Student: The target is a sugar-phosphate isomerase of the RpiB/LacA/LacB family: MKIAVGSDHAGFTFKKTVTDWLERHDYEFDDMGPYNEESVDYPDYARKVAEAVAAQQCDSGILLCGTGIGVSISANKIKGIRAALACNPEFATLARQHNNANIICFSARFTDKATIEQSLHNWFTTDFEGGRHQRRVNKIEPCC

The starting minibinder is: SDELVLERIAYYYRQADRVLKKLRRNPTPEALEFAKALFRHIRRFLEQHEGFAGSEAYRKAAGVVREYEAFAAEAAR

This is the structural model for those sequences.
């Protein structure tokens, strides 16, 4: 699985925690930026990650910003994207299991390293359940 | 595109080969859990793209999946 990774300036430091974790678990990733802590606009980076996942260049994506809310909203504007804000590891499980999420978002401000790492564990080890959940997911983007 | 699918399959082979080699050396419970999820994902992708079964990339990826399944079956005994 190849992973797209991005943040804003508030998420920049925790992006290292994420990329170190991915490397330890044999996941290749594309770091879409930013590459320093200078102030940036979170929609620019959320779009880069979302477009890479939507185009099937990456299997899934990881986004970080201050609260995680802005990158989640922005990513969800891209057709085919189901971005989930994971406030804890159980959200990471349920987002995969029930919602077939393809992007996970974290709050750099309200989530510590241990919680991010446990959430990544759950994210990458949980399968979409299908069944009634597939029917519901299909209603998110109804066929035109 | 066909090129994008073949690149993805080649990537899956490289990842799967690394993971299986590490798993054989040190089959921790965590490593087994990650391997199970990864190989299920790769199997599903290959099943969805059986039209590529004649390619070298596909055959290599399918081969590693079969090696993993044999390994997992032995570990379950």
């Amino acid at each position: 699985m190849k992973i797209a990774v991005g943040s804003d300036h508030a998420g920049f430091t925790f992006k290292k925690t994420v990329t170190d974790w991915l490397e330890r678990h044999d996941y290749e990733f594309d770091d879409m930026g930013p590459y320093n802590e200078e102030s940036v606009d979170y929609p620019d980076y959320a779009r880069k990650v979302a477009e890479a996942v939507a185009a099937q260049q990456c299997d899934s994506g990881i986004l970080l910003c201050g609260t995680g809310i802005g990158v989640s909203i922005s990513a969800n504007k891209i057709k085919g994207i189901r971005a989930a804000l994971a406030c804890n590891p159980e959200f990471a499980t349920l987002a995969r299991q029930h919602n077939n999420a393809n992007i996970i978002c974290f709050s750099a401000r309200f989530t510590d390293k241990a919680t991010i790492e446990q959430s990544l564990h759950n994210w990458f080890t949980t399968d979409f359940e299908g069944g009634r959940h597939q029917r519901r997911v299909n209603k998110i983007e109804p066929c035109c | 595109s066909d090129e994008l699918v073949l690149e993805r399959i080649a990537y899956y082979y490289r990842q799967a080969d690394r993971v299986l080699k590490k798993l054989r050396r040190n089959p921790t419970p965590e490593a087994l859990e990650f391997a199970k999820a990864l190989f299920r994902h790769i199997r599903r992708f290959l099943e969805q793209h059986e039209g590529f079964a004649g390619s070298e990339a596909y055959r290599k990826a399918a081969g590693v999946v079969r090696e993993y399944e044999a390994f997992a079956a032995e570990a379950a005994r």

Tutor: Every structure here is predicted, and every verdict on binding is computed from those structures rather than measured.

Student: What happens with A37→Q and H41→V? In the binder's second helix, A37 rests against target T125, while H41 touches target M1 and hydrogen-bonds to D59.

Tutor: The mutant underperforms in silico, so the starting sequence remains the working design. Q37 hydrogen-bonds to target Y27, but V41 hardly reaches M1 or D59. The first helix also loses links to target D26, and these losses may outweigh the gains.

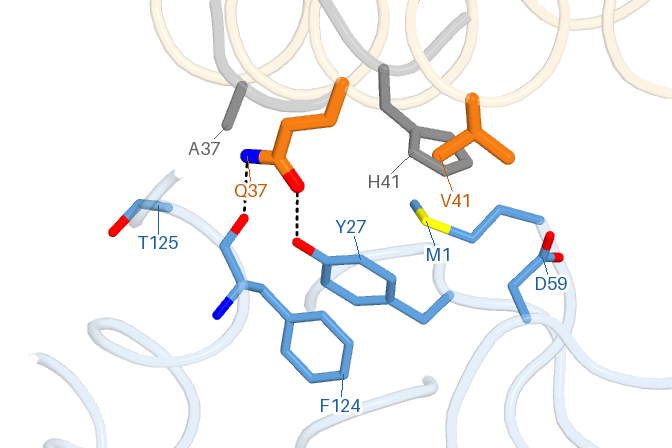
A37→Q and H41→V near target M1, Y27, D59 and T125, with old side chains gray, new ones orange and target residues blue. In every panel, a dashed line is a polar contact in that particular model; a bond that most other predictions lack is treated as absent in the text.

Student: And Q15→H with H41→I? Q15, in the first helix, hydrogen-bonds to the target backbone at M1 and D26.

Tutor: This pair is predicted to stabilize the complex, and both changes enter the working design. H15 bonds to the backbone of target M1 and H25 and lies against D26 and Y27. I41 touches M1. The imidazole plausibly combines hydrogen bonding with a flat packing surface, though either change could be responsible.

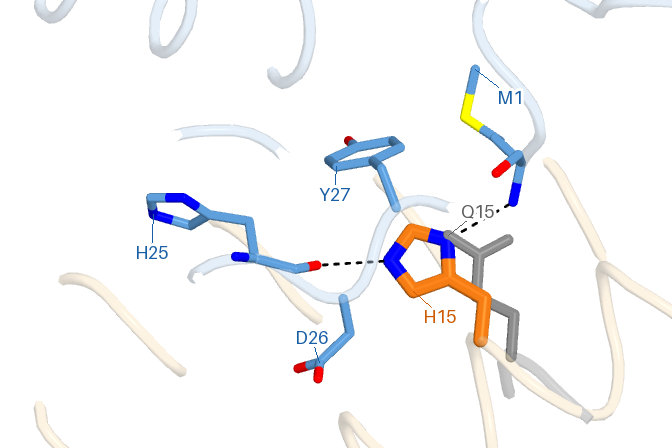
Q15→H beside target M1, H25, D26 and Y27.

Student: What about F52→V in a loop and F71→L in the third helix? Neither phenylalanine steadily touches the target.

Tutor: The mutant underperforms badly in silico, with no reliable binding arrangement. Interface contacts don't explain this; the rings may support the binder's own fold.

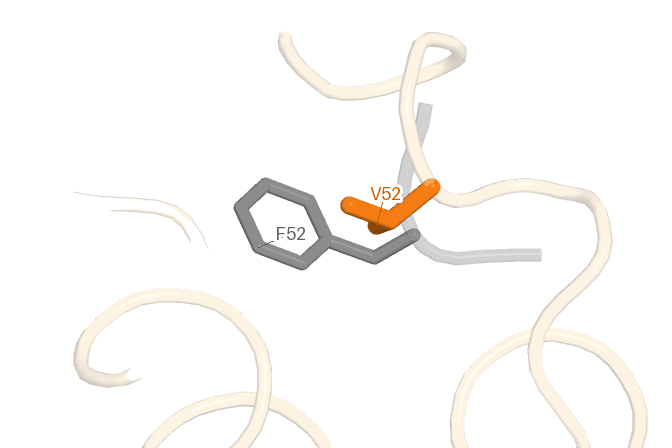
F52→V, with no target residue close enough to draw.

Student: Take Y11→F and E33→W. Y11 touches target M1, K2 and D59, hydrogen-bonding to D59, and E33 hydrogen-bonds to target H121.

Tutor: They are predicted to destabilize the complex severely, leaving the binder's placement uncertain. Phenylalanine lacks tyrosine's hydroxyl and tryptophan replaces a carboxylate with bulk, so losing either polar link could matter.

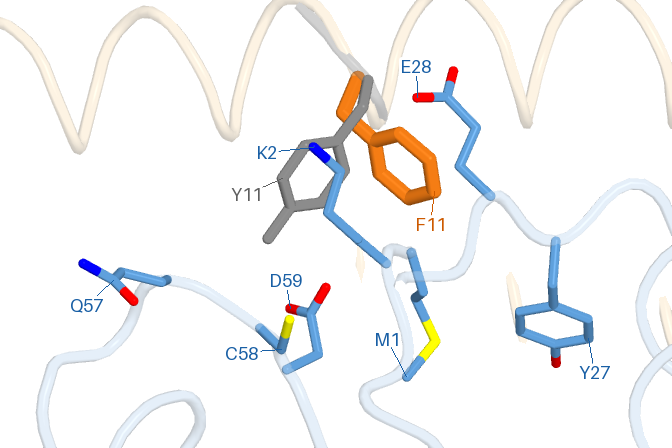
Y11→F overlaid on the earlier pose, near target M1, K2 and D59.

Student: How about E30→Q and F34→I? E30 only grazes target H121, while F34 nestles against target W21, H25 and T125.

Tutor: In silico this underperforms by a wide margin, and no dependable pose emerges. Isoleucine may cover that aromatic patch poorly, although E30→Q could contribute.

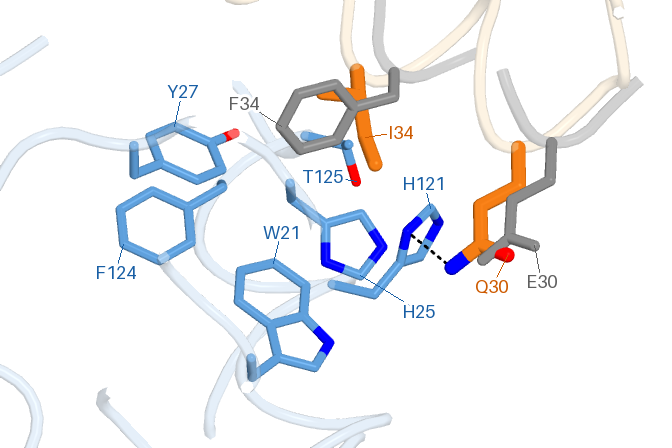
F34→I and E30→Q near target W21, H25, H121 and T125.

Student: Suppose we make R8→Y and H15→M. R8 forms a salt bridge with target D59, and H15 holds the target backbone at M1 and H25.

Tutor: Strong destabilization is predicted, without a trustworthy pose. Tyrosine has no positive charge and methionine cannot donate side-chain hydrogen bonds, so both anchors probably suffer.

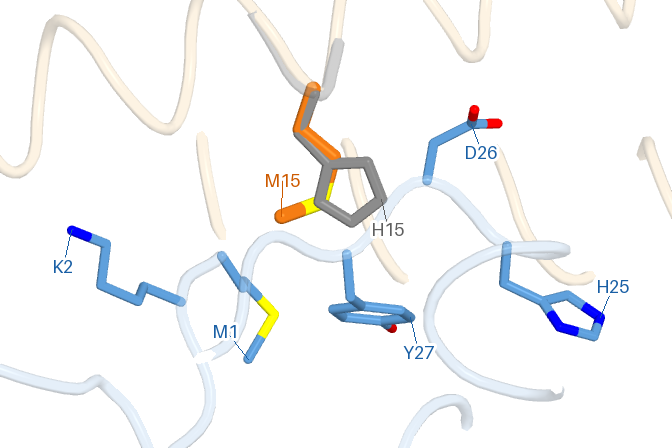
H15→M overlaid on the earlier pose, near target M1, H25, D26 and Y27.

Student: And Y11→I with H15→I, at the neighbors that both contact target M1?

Tutor: The mutant greatly underperforms in silico and cannot be placed with confidence. Isoleucine side chains likely leave the target's D59 and backbone oxygens short of hydrogen-bond partners.

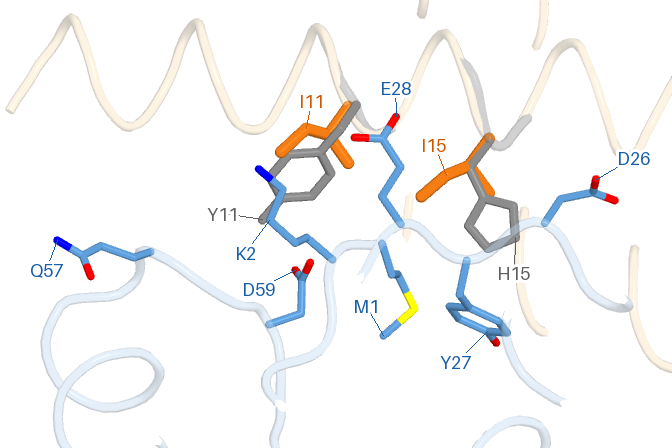
H15→I and Y11→I overlaid on the earlier pose, near target M1, D26 and D59.

Student: What do R14→Y and I41→A do? R14 pairs with target E28, and I41 leans on target M1.

Tutor: They are predicted to destabilize the complex heavily, and its arrangement is unclear. One removes a charge and the other hydrophobic bulk; their effects can't be separated.

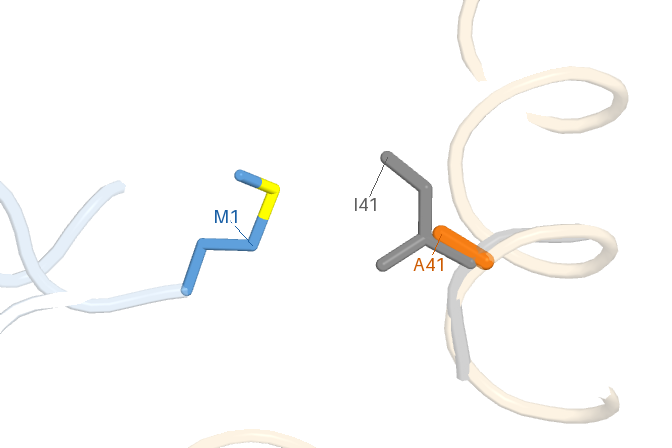
I41→A overlaid on the earlier pose, beside target M1.

Student: Consider Y11→R and F45→Y. Y11 hydrogen-bonds to target D59, while F45 has no lasting target contact.

Tutor: This mutant far outperforms the working design in silico and replaces it, with both changes kept. R11 forms a salt bridge with target D59, touches K2, and hydrogen-bonds to the backbone of Q56 and, through its own backbone, to that of M1. Binder L4 and V19 gain contacts too. Charge pairing is the likely benefit, but Y45, still without steady target contact, may help indirectly.

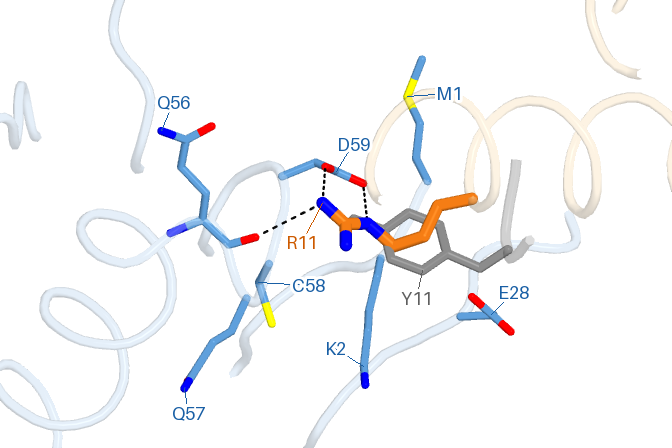
Y11→R among target M1, K2, Q56 and D59.

Student: What about R8→N and H15→W? R8 still pairs with target D59, and H15 now bonds to the target backbone at M1, H25 and D26.

Tutor: The prediction is a sharply destabilized complex with no credible pose. Asparagine is short and neutral, and tryptophan may be too large for the histidine's niche.

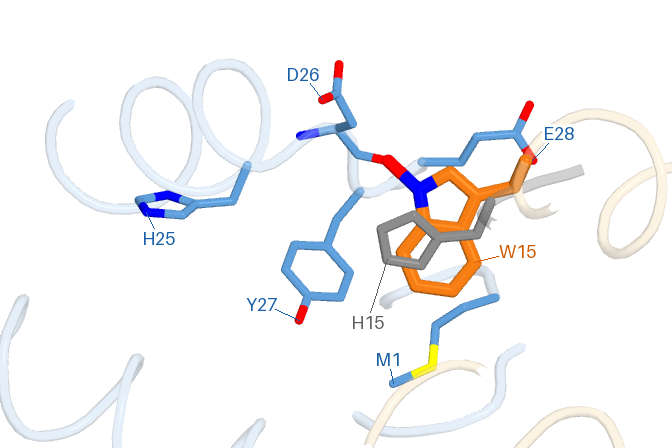
H15→W near target M1, H25, D26 and Y27.

Student: And L4→S with R14→Y? L4 lies against target Q56, and R14 has its salt bridge to target E28.

Tutor: The pair underperforms in silico. S4 keeps the Q56 contact and adds a hydrogen bond, but Y14 finds no steady partner, and binder R18 also loses E28. Leaving that carboxylate unpaired is the probable cost.

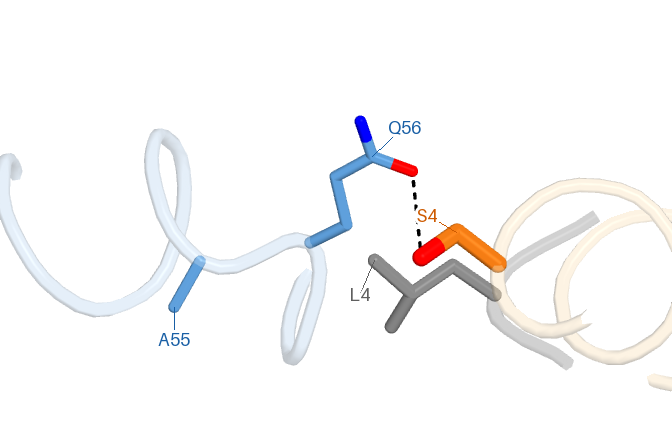
L4→S beside target A55 and Q56.

Student: How do R18→W and R44→Q fare? R18 grips target D26 and pairs with E28, while R44 pairs with target D127.

Tutor: They are predicted to destabilize the complex substantially. W18 still touches and hydrogen-bonds to D26, but Q44 has no lasting contact. Removing positive charge opposite both acidic sites likely hurts.

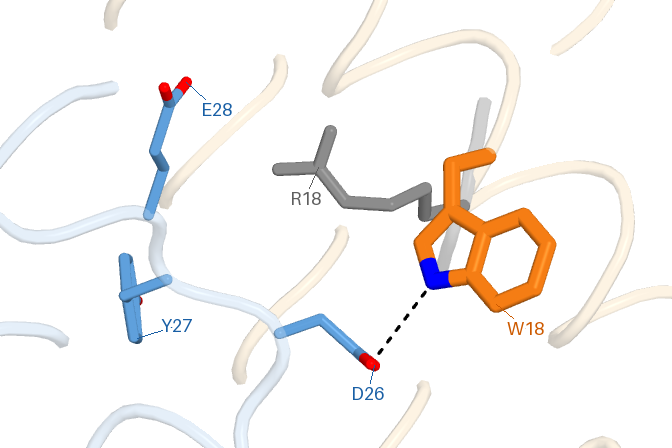
R18→W near target D26, Y27 and E28.

Student: What of L4→F and F34→W? L4 touches target Q56, and F34 now sits against target H25, Y27 and T125.

Tutor: Here the mutant underperforms in silico. F4 retains Q56, and W34 additionally reaches target W21 and H121, yet binder R11 loses its backbone bond to M1. The bigger rings may shift the binder, so broader contact need not mean a better fit.

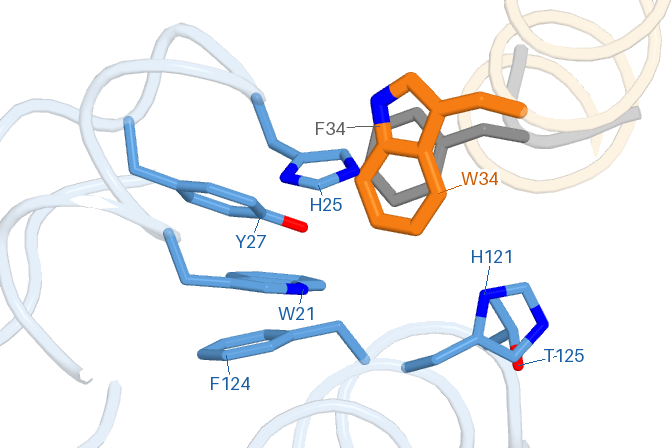
F34→W near target W21, H25, Y27, H121 and T125.

Student: Take R14→L and I41→T. R14 pairs with target E28, and I41 now contacts target T125.

Tutor: A large destabilization is predicted. L14 has no steady partner, T41 merely brushes target M1, and binder R11 loses contacts with M1 and K2. Lost charge and reduced hydrophobic packing could both contribute.

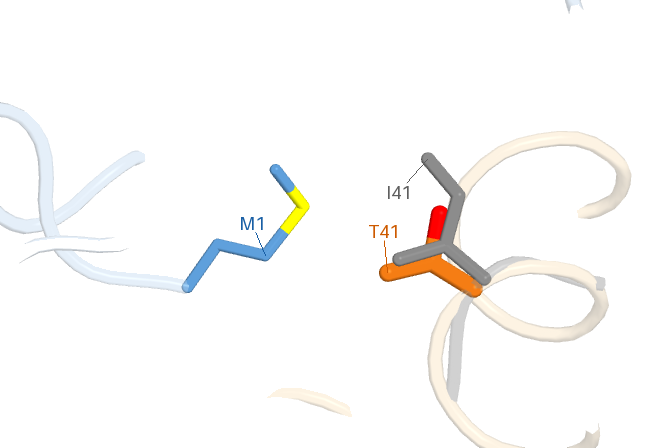
I41→T beside target M1, with the old binder overlaid on the new pose.

Student: And R11→W with F34→P? R11 links target M1, K2, Q56 and D59, and F34 covers the patch around target Y27.

Tutor: This underperforms drastically in silico, with the pose unresolved. Tryptophan cannot form the salt bridge, while proline removes the aromatic ring and may disrupt the second helix.

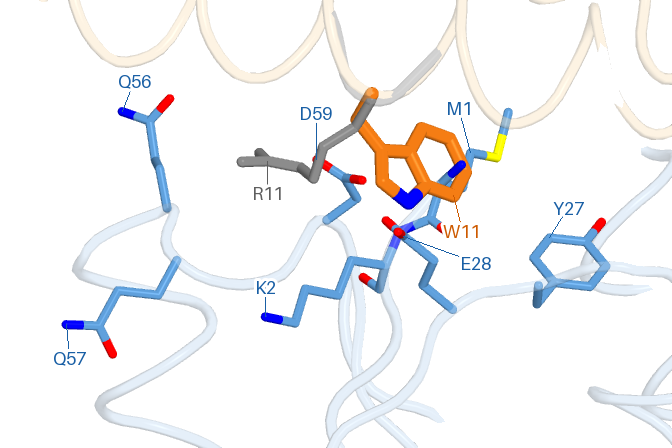
R11→W overlaid on the earlier pose, near target M1, K2, Q56 and D59.

Student: What about R14→W and V19→A, where R14 meets target E28 and V19 touches target D26?

Tutor: They are predicted to destabilize the complex. Neither new residue holds a target contact. Every mutant replacing R14 has fallen behind, suggesting its charge matters, although each carries a second change.

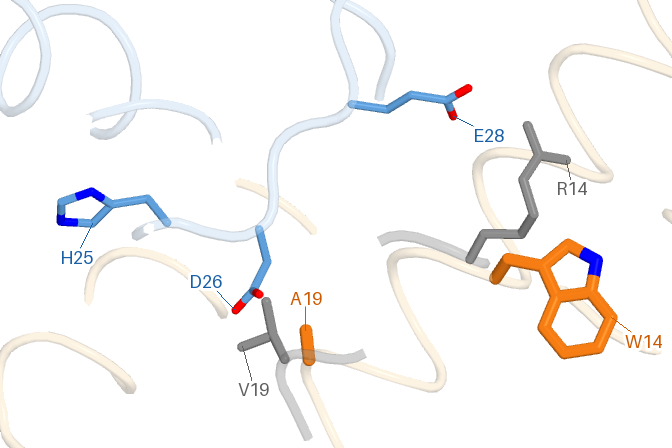
V19→A and R14→W near target H25, D26 and E28.

Student: How about R18→Q and V19→T? Both old residues contact target D26, and R18 also pairs with E28.

Tutor: The mutant underperforms markedly in silico. Q18 touches D26 but loses the backbone hydrogen bond and the salt bridge, while T19 loses contact. Polarity alone seems a poor substitute for arginine's reach and charge.

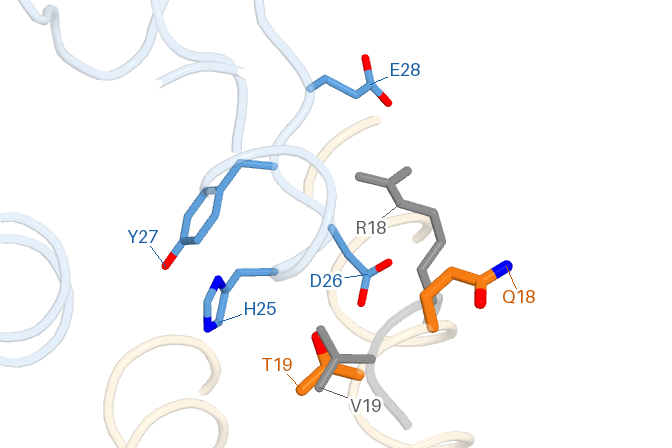
R18→Q and V19→T near target D26 and E28.

Student: And R11→H with R44→N? These arginines pair with target D59 and D127, respectively.

Tutor: The complex is predicted to be greatly destabilized. H11 bonds to the backbone of target M1 and touches K2 and E28, but misses D59. N44 has no steady contact, and binder R14 loses E28. The missing salt bridges probably explain the decline.

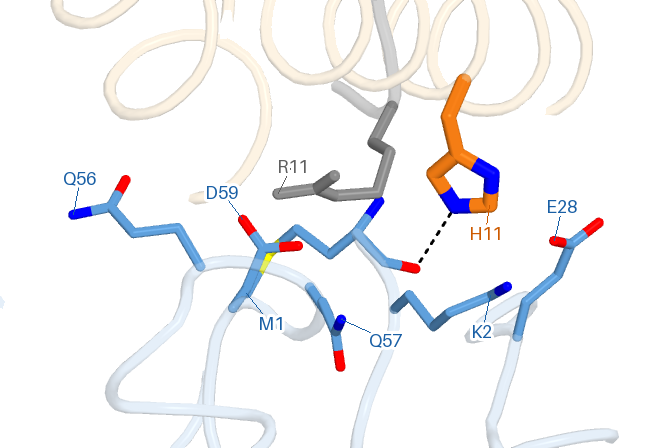
R11→H near target M1, K2, E28 and D59.

Student: Which design is best overall?

Tutor: The working design carrying Q15→H, H41→I, Y11→R and F45→Y, which far outperforms the start in silico and has a confidently predicted interface: SDELVLERIARYYRHADRVLKKLRRNPTPEALEFAKALFRIIRRYLEQHEGFAGSEAYRKAAGVVREYEAFAAEAAR

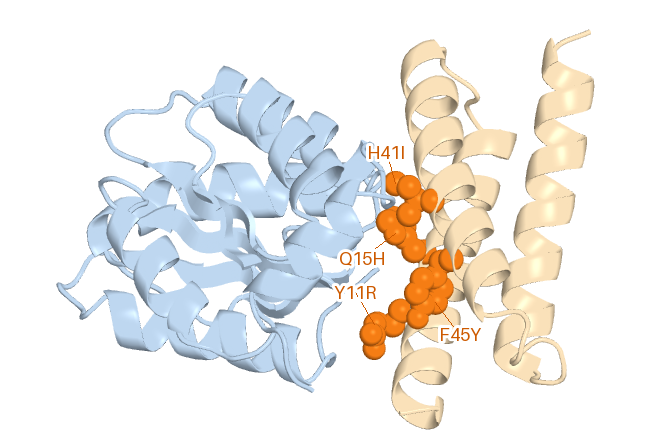
The final complex, with the target pale blue, the binder pale orange and changed side chains as orange spheres.

Student: So what does this target want from a binder?

Tutor: The predictions favor long, positive side chains facing its acidic residues: binder R8 and R11 at target D59, R14 and R18 at E28, K22 at D26, and R40 and R44 at D127. They favor histidine at binder position 15, bonding to the target backbone at M1, H25 and D26. They also favor moderate hydrophobic packing, with binder F34 against target H25, Y27 and T125, I41 against T125, L4 against Q56 and V19 against D26.

They disfavor neutralizing the tested arginines, making position 15 hydrophobic, shrinking position 41, replacing F34, or shrinking F52 and F71 away from the interface. Because the changes come in pairs, each single-position preference remains an inference.